User: What surface of the target does this minibinder cover?

Advisor: It covers a patch of loops on a DUF1540 domain-containing protein from Corynebacterium, combining small, nonpolar and acidic residues with exposed backbone. Every structure and binding effect discussed here is computed, not measured.

User: The target sequence is MKFATAPPKVSACAVSDCAYNINGCRAFAVSVNTAAECSTYIPRDEKVSSPKVNAQVGACQRATCVHNMDLECTAKNVSFDRSDGKAECLSFSQR

The starting binder is DLPFEVEEKEIKEDGETIYRLKITVKNATEKKFKKLEKRLKRFLKSMGREKLMTISFKNGIITINLKRPALIGHALNHVLYVFQ

Predicted structure:
């Protein structure tokens, strides 16, 4: 079996109040919790001082997602949107 | 412009790959290192991944060893937070 050597990129994030979101996610990596939500999300007006990076999904605790392999994501790209005050992973798909 | 410099290396030992980050920060102190260590260990513990990292501070250089490349970005997030 061949595993991806690089995590998927965050292709889009519509959660504009996140401290990492400056025309896209500028965290070096994000994590996804058991509810398929971005747990790196920080609701804050003041933005982090971060260079433009290709944010990646470094961990995912939503083990029932078809893309989850040993708590890492195997999707090609991952995107997030606001849902009920949270940053929901739009790439989640139940096994 | 980052407040730190990072050197990344892959190290192969006994069929296992270790991803080593050597981080240089101009005014790195033991106090800030302990803050970084605490944050990283807490983060990894929340995912059951604390055993995949070692971190040390010697001669002004922070060394982070990671057993998964997916953790590199997380480590850098916390370095930026502490030293920004």

What does Leu2Gln + Gly73Val + His74Leu + Asn77Val do to this binder?

Advisor: It is predicted to bind worse than the start, with no reliable pose. Valine cannot make Asn77's side-chain hydrogen bonds to the backbone of target Phe28 and Ala29, though any of the mutations could be responsible.

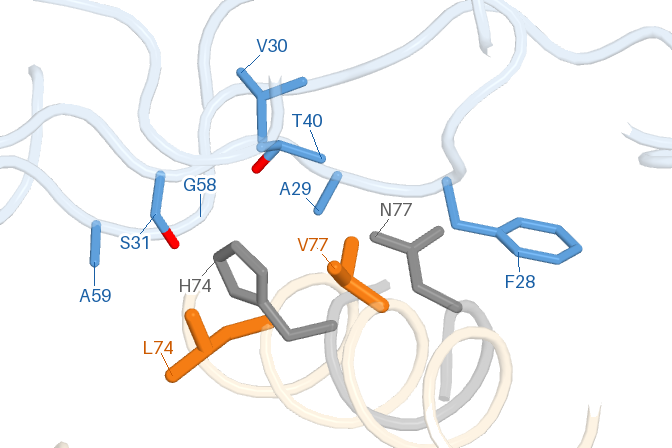
His74Leu and Asn77Val near target Phe28 to Ser31, with old side chains gray, new ones orange and target residues blue. Here and below, any dashes link polar atoms that lie close in one sampled model; a bond that most other predictions lack is treated as absent in the text.

User: What about Leu2Ile + Arg49Thr + Gly73Ala + Asn77Lys?

Advisor: The predicted effect is negative, and the placement is uncertain. Arg49 and Asn77 both hydrogen bond to target backbone, which shorter threonine and longer lysine may fail to reproduce.

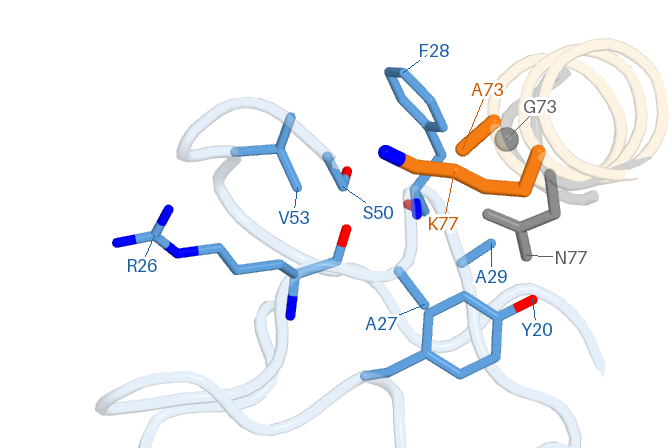
Asn77Lys and Gly73Ala, overlaid on the earlier pose near target Phe28 and Ala29.

User: And Arg49Gln + Ala70Leu + Asn77Ser + Leu80Glu?

Advisor: This mutant is predicted to bind worse, without a dependable pose. Besides replacing those same hydrogen-bond donors, it adds bulk against target Gly58 and charge against target Ser50. The start remains the running best.

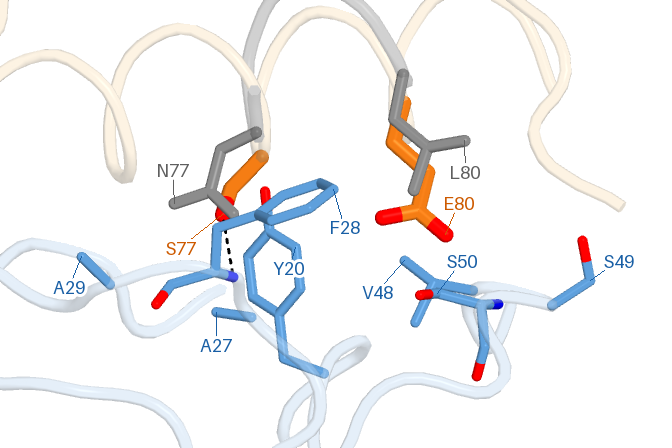
Asn77Ser and Leu80Glu near target Phe28, Ala29 and Ser50.

User: What does His74Leu do alone?

Advisor: It is predicted to bind better and becomes the running best. Leucine rests on target Ala29, Val30, Ser31 and Gly58 just as histidine does, so a nonpolar side chain probably suits this patch better. Binder Phe4 and Leu80 gain packing on target Phe28, while Asn77 loses its packing there. The first mutant's setback thus seems to involve its other mutations.

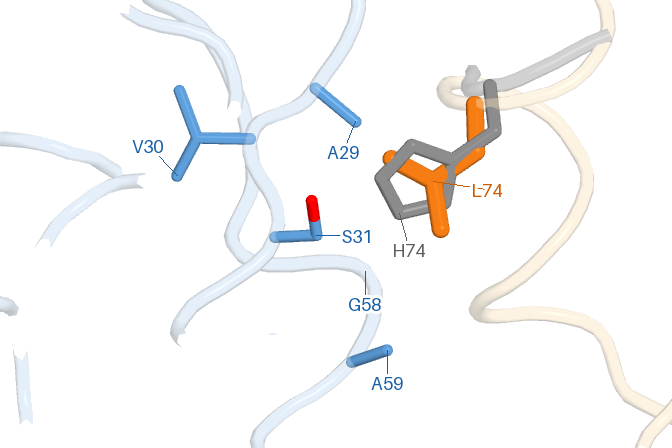
His74Leu against target Ala29, Val30, Ser31 and Gly58.

User: Building on that, Arg68His?

Advisor: The predicted effect is strongly negative, leaving no trustworthy pose. Arg68 forms a salt bridge with target Glu72, which shorter, mostly neutral histidine probably cannot maintain.

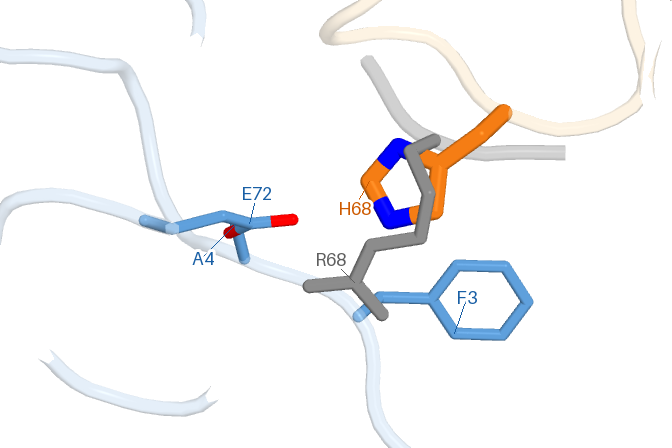
Arg68His with target Phe3, Ala4 and Glu72.

User: Asp1Tyr + Tyr19Asp + Arg49Glu + Leu76Val?

Advisor: Predicted binding is far worse, and no clear pose emerges. Glutamate cannot donate Arg49's hydrogen bond to the backbone of target Asp70, and it brings negative charge toward an acidic loop. The other mutations may contribute.

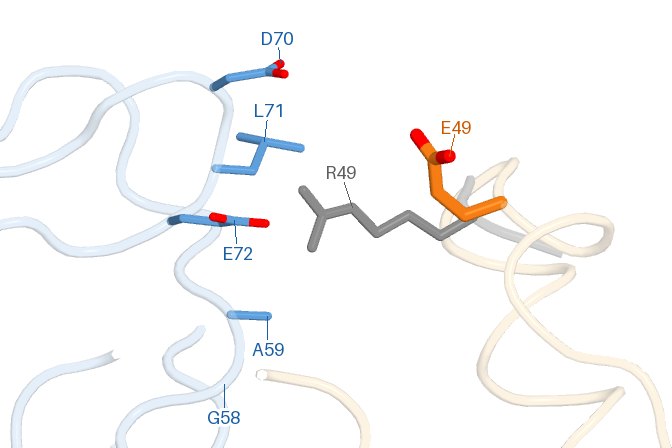
Arg49Glu, overlaid on the earlier pose beside target Asp70, Leu71 and Glu72.

User: How about Asp1Tyr + Arg49Tyr + Leu74Trp + Leu76Ser?

Advisor: It is predicted to bind much worse, with no settled placement. Tryptophan may be too large for Leu74's site, and serine offers target Phe28 less nonpolar surface than Leu76 does.

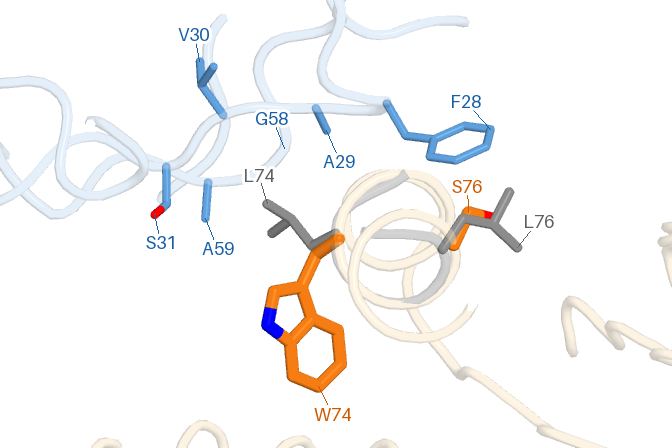
Leu74Trp and Leu76Ser, overlaid on the earlier pose near target Phe28 to Ser31.

User: And Leu74Phe by itself?

Advisor: The predicted effect is sharply negative, and the pose becomes unreliable. Being nonpolar is apparently not enough: the patch around target Ala29 and Gly58 seems to fit leucine but not a large, rigid ring.

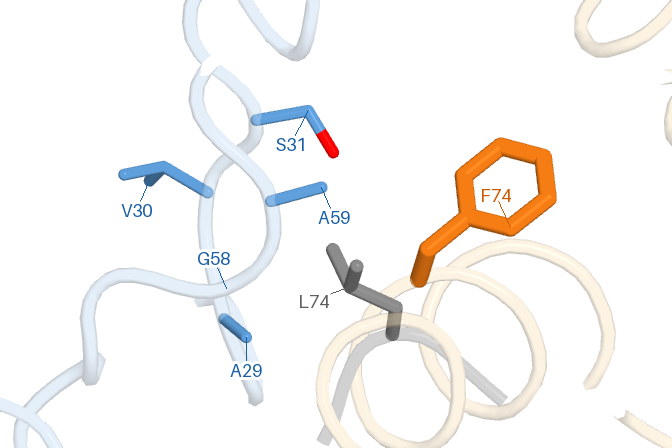
Leu74Phe beside target Ala29, Val30, Ser31 and Gly58.

User: What happens with Ala70Gly?

Advisor: The predicted effect is positive, so it joins His74Leu in the running best. Alanine packs against target Gly58 and Glu72, whereas glycine only grazes them. Binder Arg68 now forms a salt bridge with target Asp70, so removing the methyl group may let neighboring residues settle more favorably.

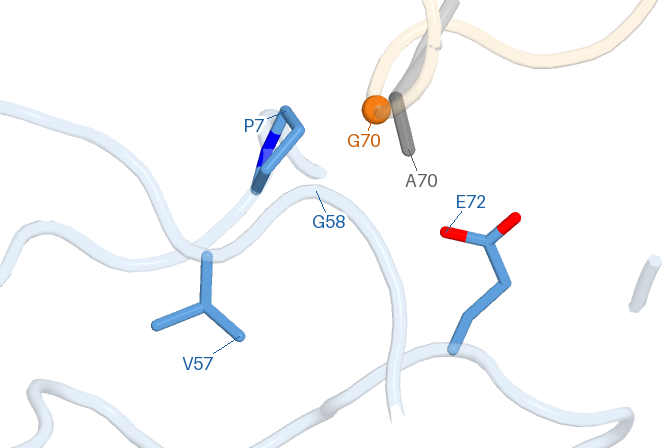
Ala70Gly near target Pro7, Gly58 and Glu72.

User: Arg49Ala + Arg68Glu + Asn77Ile + Leu80Glu?

Advisor: This mutant is predicted to bind far worse and lacks a credible pose. It removes the arginines that pair with target Asp70 and Glu72, along with Asn77's hydrogen-bonding amide and Leu80's nonpolar contact with target Phe28.

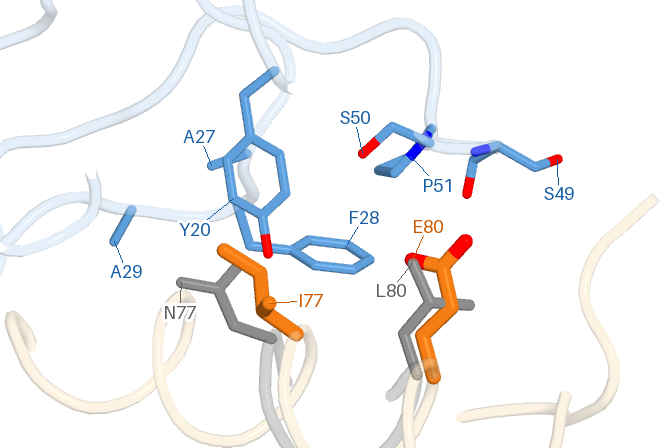
Asn77Ile and Leu80Glu, overlaid on the earlier pose near target Phe28 and Ala29.

User: Phe4Leu + Ser46Gly + Arg49Ser + Leu80Ile?

Advisor: The predicted effect is heavily negative. Ile80 still packs on target Phe28, but Leu4 loses that contact. Ser49 keeps none of the arginine's interactions with target Asp70, Leu71 and Glu72. Either loss could matter.

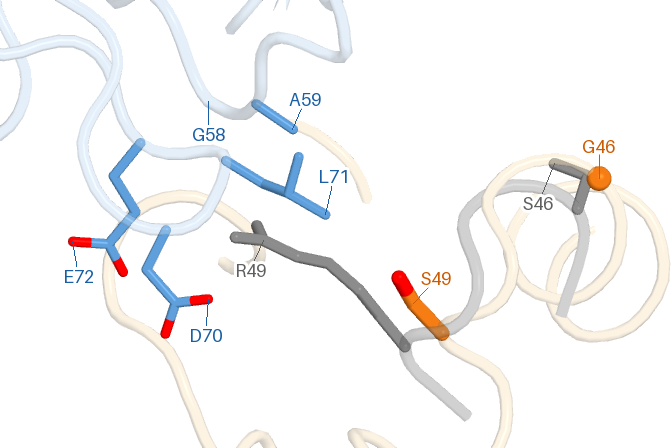
Arg49Ser and Ser46Gly with target Ala59, Asp70, Leu71 and Glu72.

User: What of Leu71Ile + Gly73Ala + Leu74Tyr + Leu76Phe?

Advisor: It is predicted to bind much worse, with no convincing placement. Tyrosine replacing Leu74 is a plausible cause, given the result with phenylalanine, but it is not isolated here.

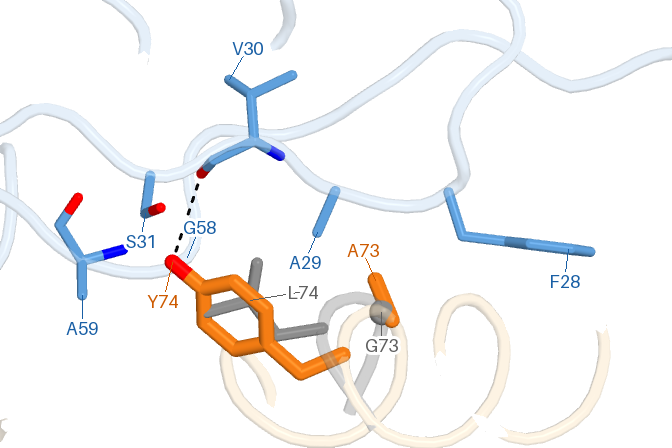
Leu74Tyr and Gly73Ala near target Phe28 to Ser31 and Gly58.

User: Arg68Glu alone?

Advisor: The predicted effect is strongly negative. The salt bridge to target Asp70 disappears, and the new carboxylate sits close to target Glu72, where the like charges probably repel.

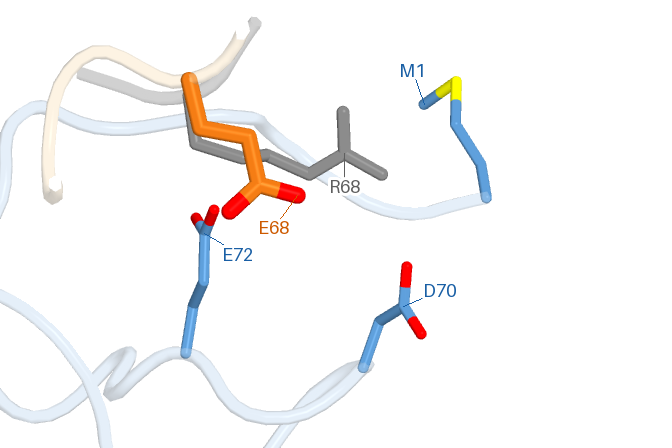
Arg68Glu near target Asp70 and Glu72.

User: Lys22Arg + Arg49Met + Ile72Val + Leu80Asn?

Advisor: This mutant is predicted to bind better, and all its mutations enter the running best. Met49 gives up the arginine's hydrogen bonds and salt bridge but packs on target Ala59 and Leu71, which suit a flexible nonpolar chain. Asn80 keeps leucine's contact with target Phe28, and binder Met47 gains a backbone hydrogen bond to target Gln61. Binder positions 22 and 72 make no lasting contact before or after. No single mutation can take the credit.

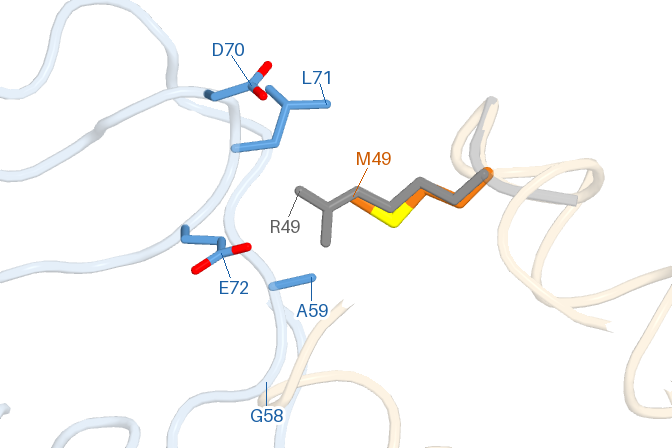
Arg49Met among target Ala59, Asp70, Leu71 and Glu72.

User: And Thr29Ser?

Advisor: The predicted effect is neutral, so Thr29 stays. Neither side chain in this binder loop makes a persistent contact with the target.

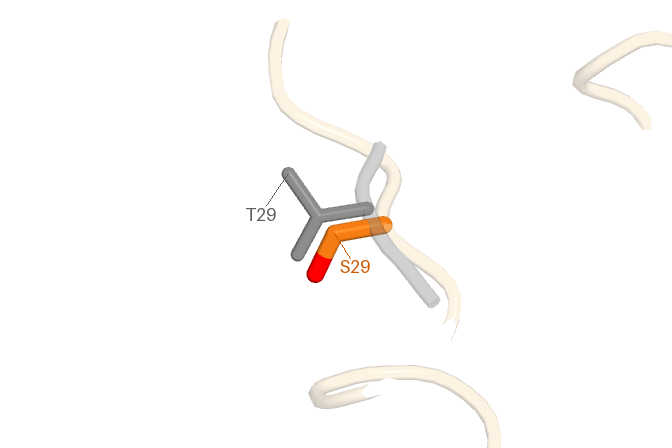
Thr29Ser, with no target residue close enough to draw.

User: Asp1Arg + Ser46Val + Met47Lys + Tyr81Glu?

Advisor: Predicted binding is far worse, and the pose is in doubt. Met47 packs against target Ala59 and Gln61, where lysine's charge may be poorly tolerated. The other replaced residues have little target contact, though they could affect the binder's fold.

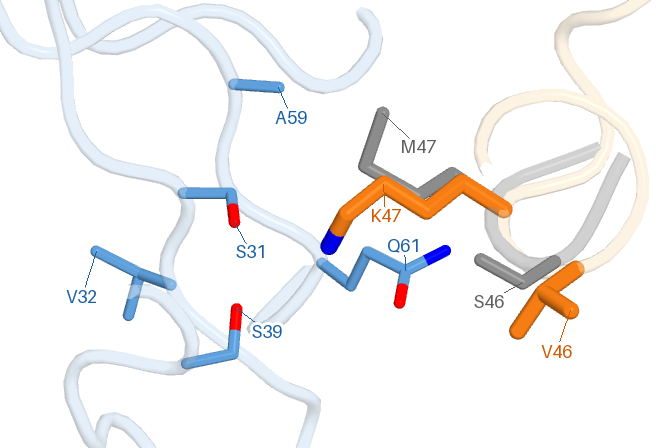
Met47Lys and Ser46Val, overlaid on the earlier pose near target Ala59 and Gln61.

User: What does Arg68His do in the current running best?

Advisor: Here too the predicted effect is strongly negative. Arginine forms salt bridges with target Asp70 and Glu72 and hydrogen bonds to the Asp70 backbone, while histidine only brushes that loop. Binder Met47 and Met49 also lose target Ala59, and new packing on target Phe3 and Val48 does not appear to compensate.

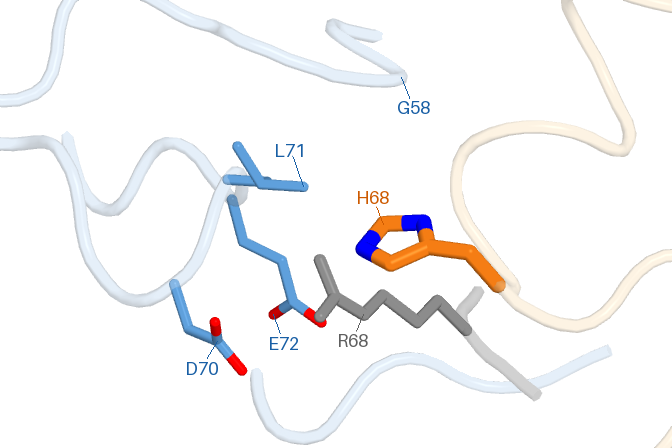
Arg68His beside target Asp70, Leu71 and Glu72.

User: Gly73Asp?

Advisor: It is predicted to bind much worse. Glycine lies lightly against target Phe28 and Ala29, whereas aspartate packs on Phe28 and forms a salt bridge with target Lys2. Despite further gains elsewhere, binder Phe4 loses Phe28 and Met47 loses its hydrogen bond to target Gln61. A side chain here may shift the fit, though the contacts do not fully explain the drop.

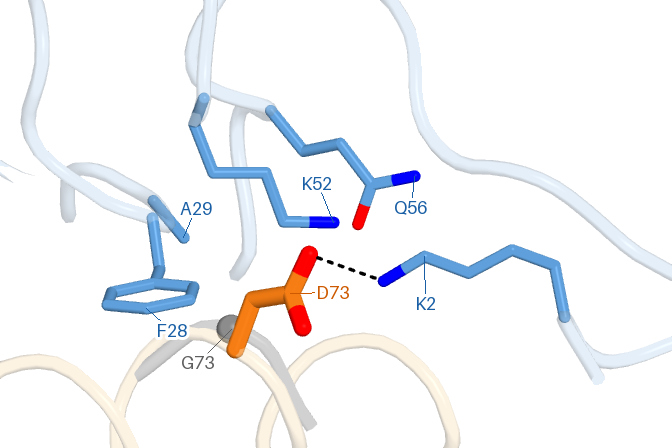
Gly73Asp near target Lys2, Phe28 and Ala29.

User: Phe43Pro + Met49Leu + Leu76Ala + Asn77Ala?

Advisor: The predicted effect is severely negative, with no reliable pose. The alanines remove the side chains that engage target Phe28 and Ala29, and proline may disrupt the binder's first helix.

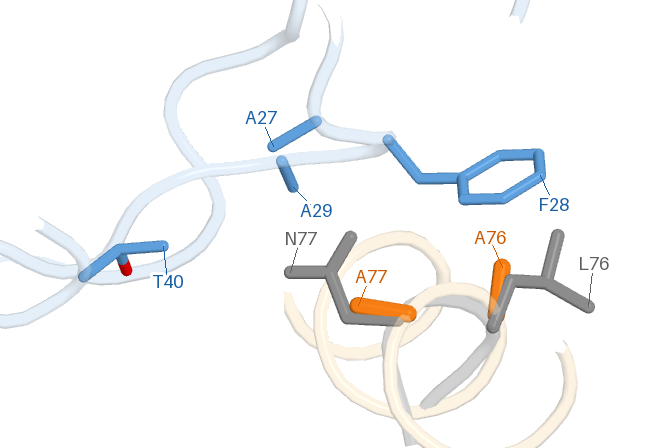
Asn77Ala and Leu76Ala, overlaid on the earlier pose near target Phe28 and Ala29.

User: Which design is best overall?

Advisor: The one carrying Lys22Arg + Arg49Met + Ala70Gly + Ile72Val + His74Leu + Leu80Asn. It is predicted to bind far better than the start, with a confidently modelled interface.

Its sequence is DLPFEVEEKEIKEDGETIYRLRITVKNATEKKFKKLEKRLKRFLKSMGMEKLMTISFKNGIITINLKRPGLVGLALNHVNYVFQ

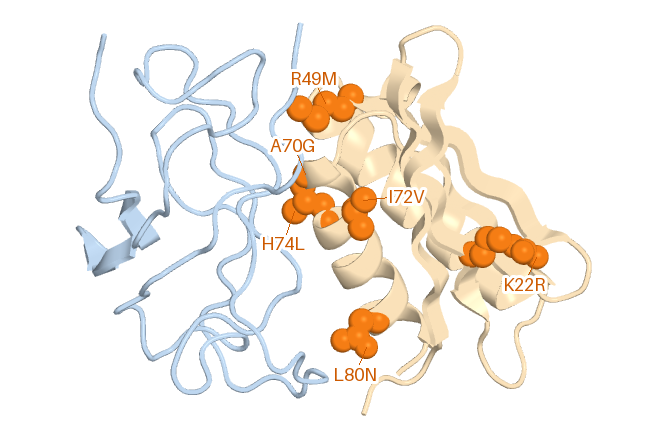
The final complex, with the target pale blue, the binder pale orange and side chains that differ from the start as orange spheres.

User: What does this target want from a binder?

Advisor: The predictions favor leucine at binder position 74, covering target Ala29, Val30, Ser31 and Gly58, and arginine at 68, pairing with target Asp70 and Glu72. Glycine is favored at binder positions 70 and 73, where there seems to be little room. Single mutations support all these choices.

The remaining evidence comes from contacts and combined mutations, so it is less certain. Binder Leu2, Phe4, Leu76 and Asn80 surround target Phe28, while Asn77 hydrogen bonds to the backbone of target Phe28 and Ala29. Binder Met47 and Met49 provide flexible nonpolar cover for target Ala59, Gln61 and Leu71.

On the binder, the predictions argue against large aromatic rings at 74, histidine or glutamate at 68 and aspartate at 73, and more tentatively against replacing Asn77 or trimming the side chains around target Phe28.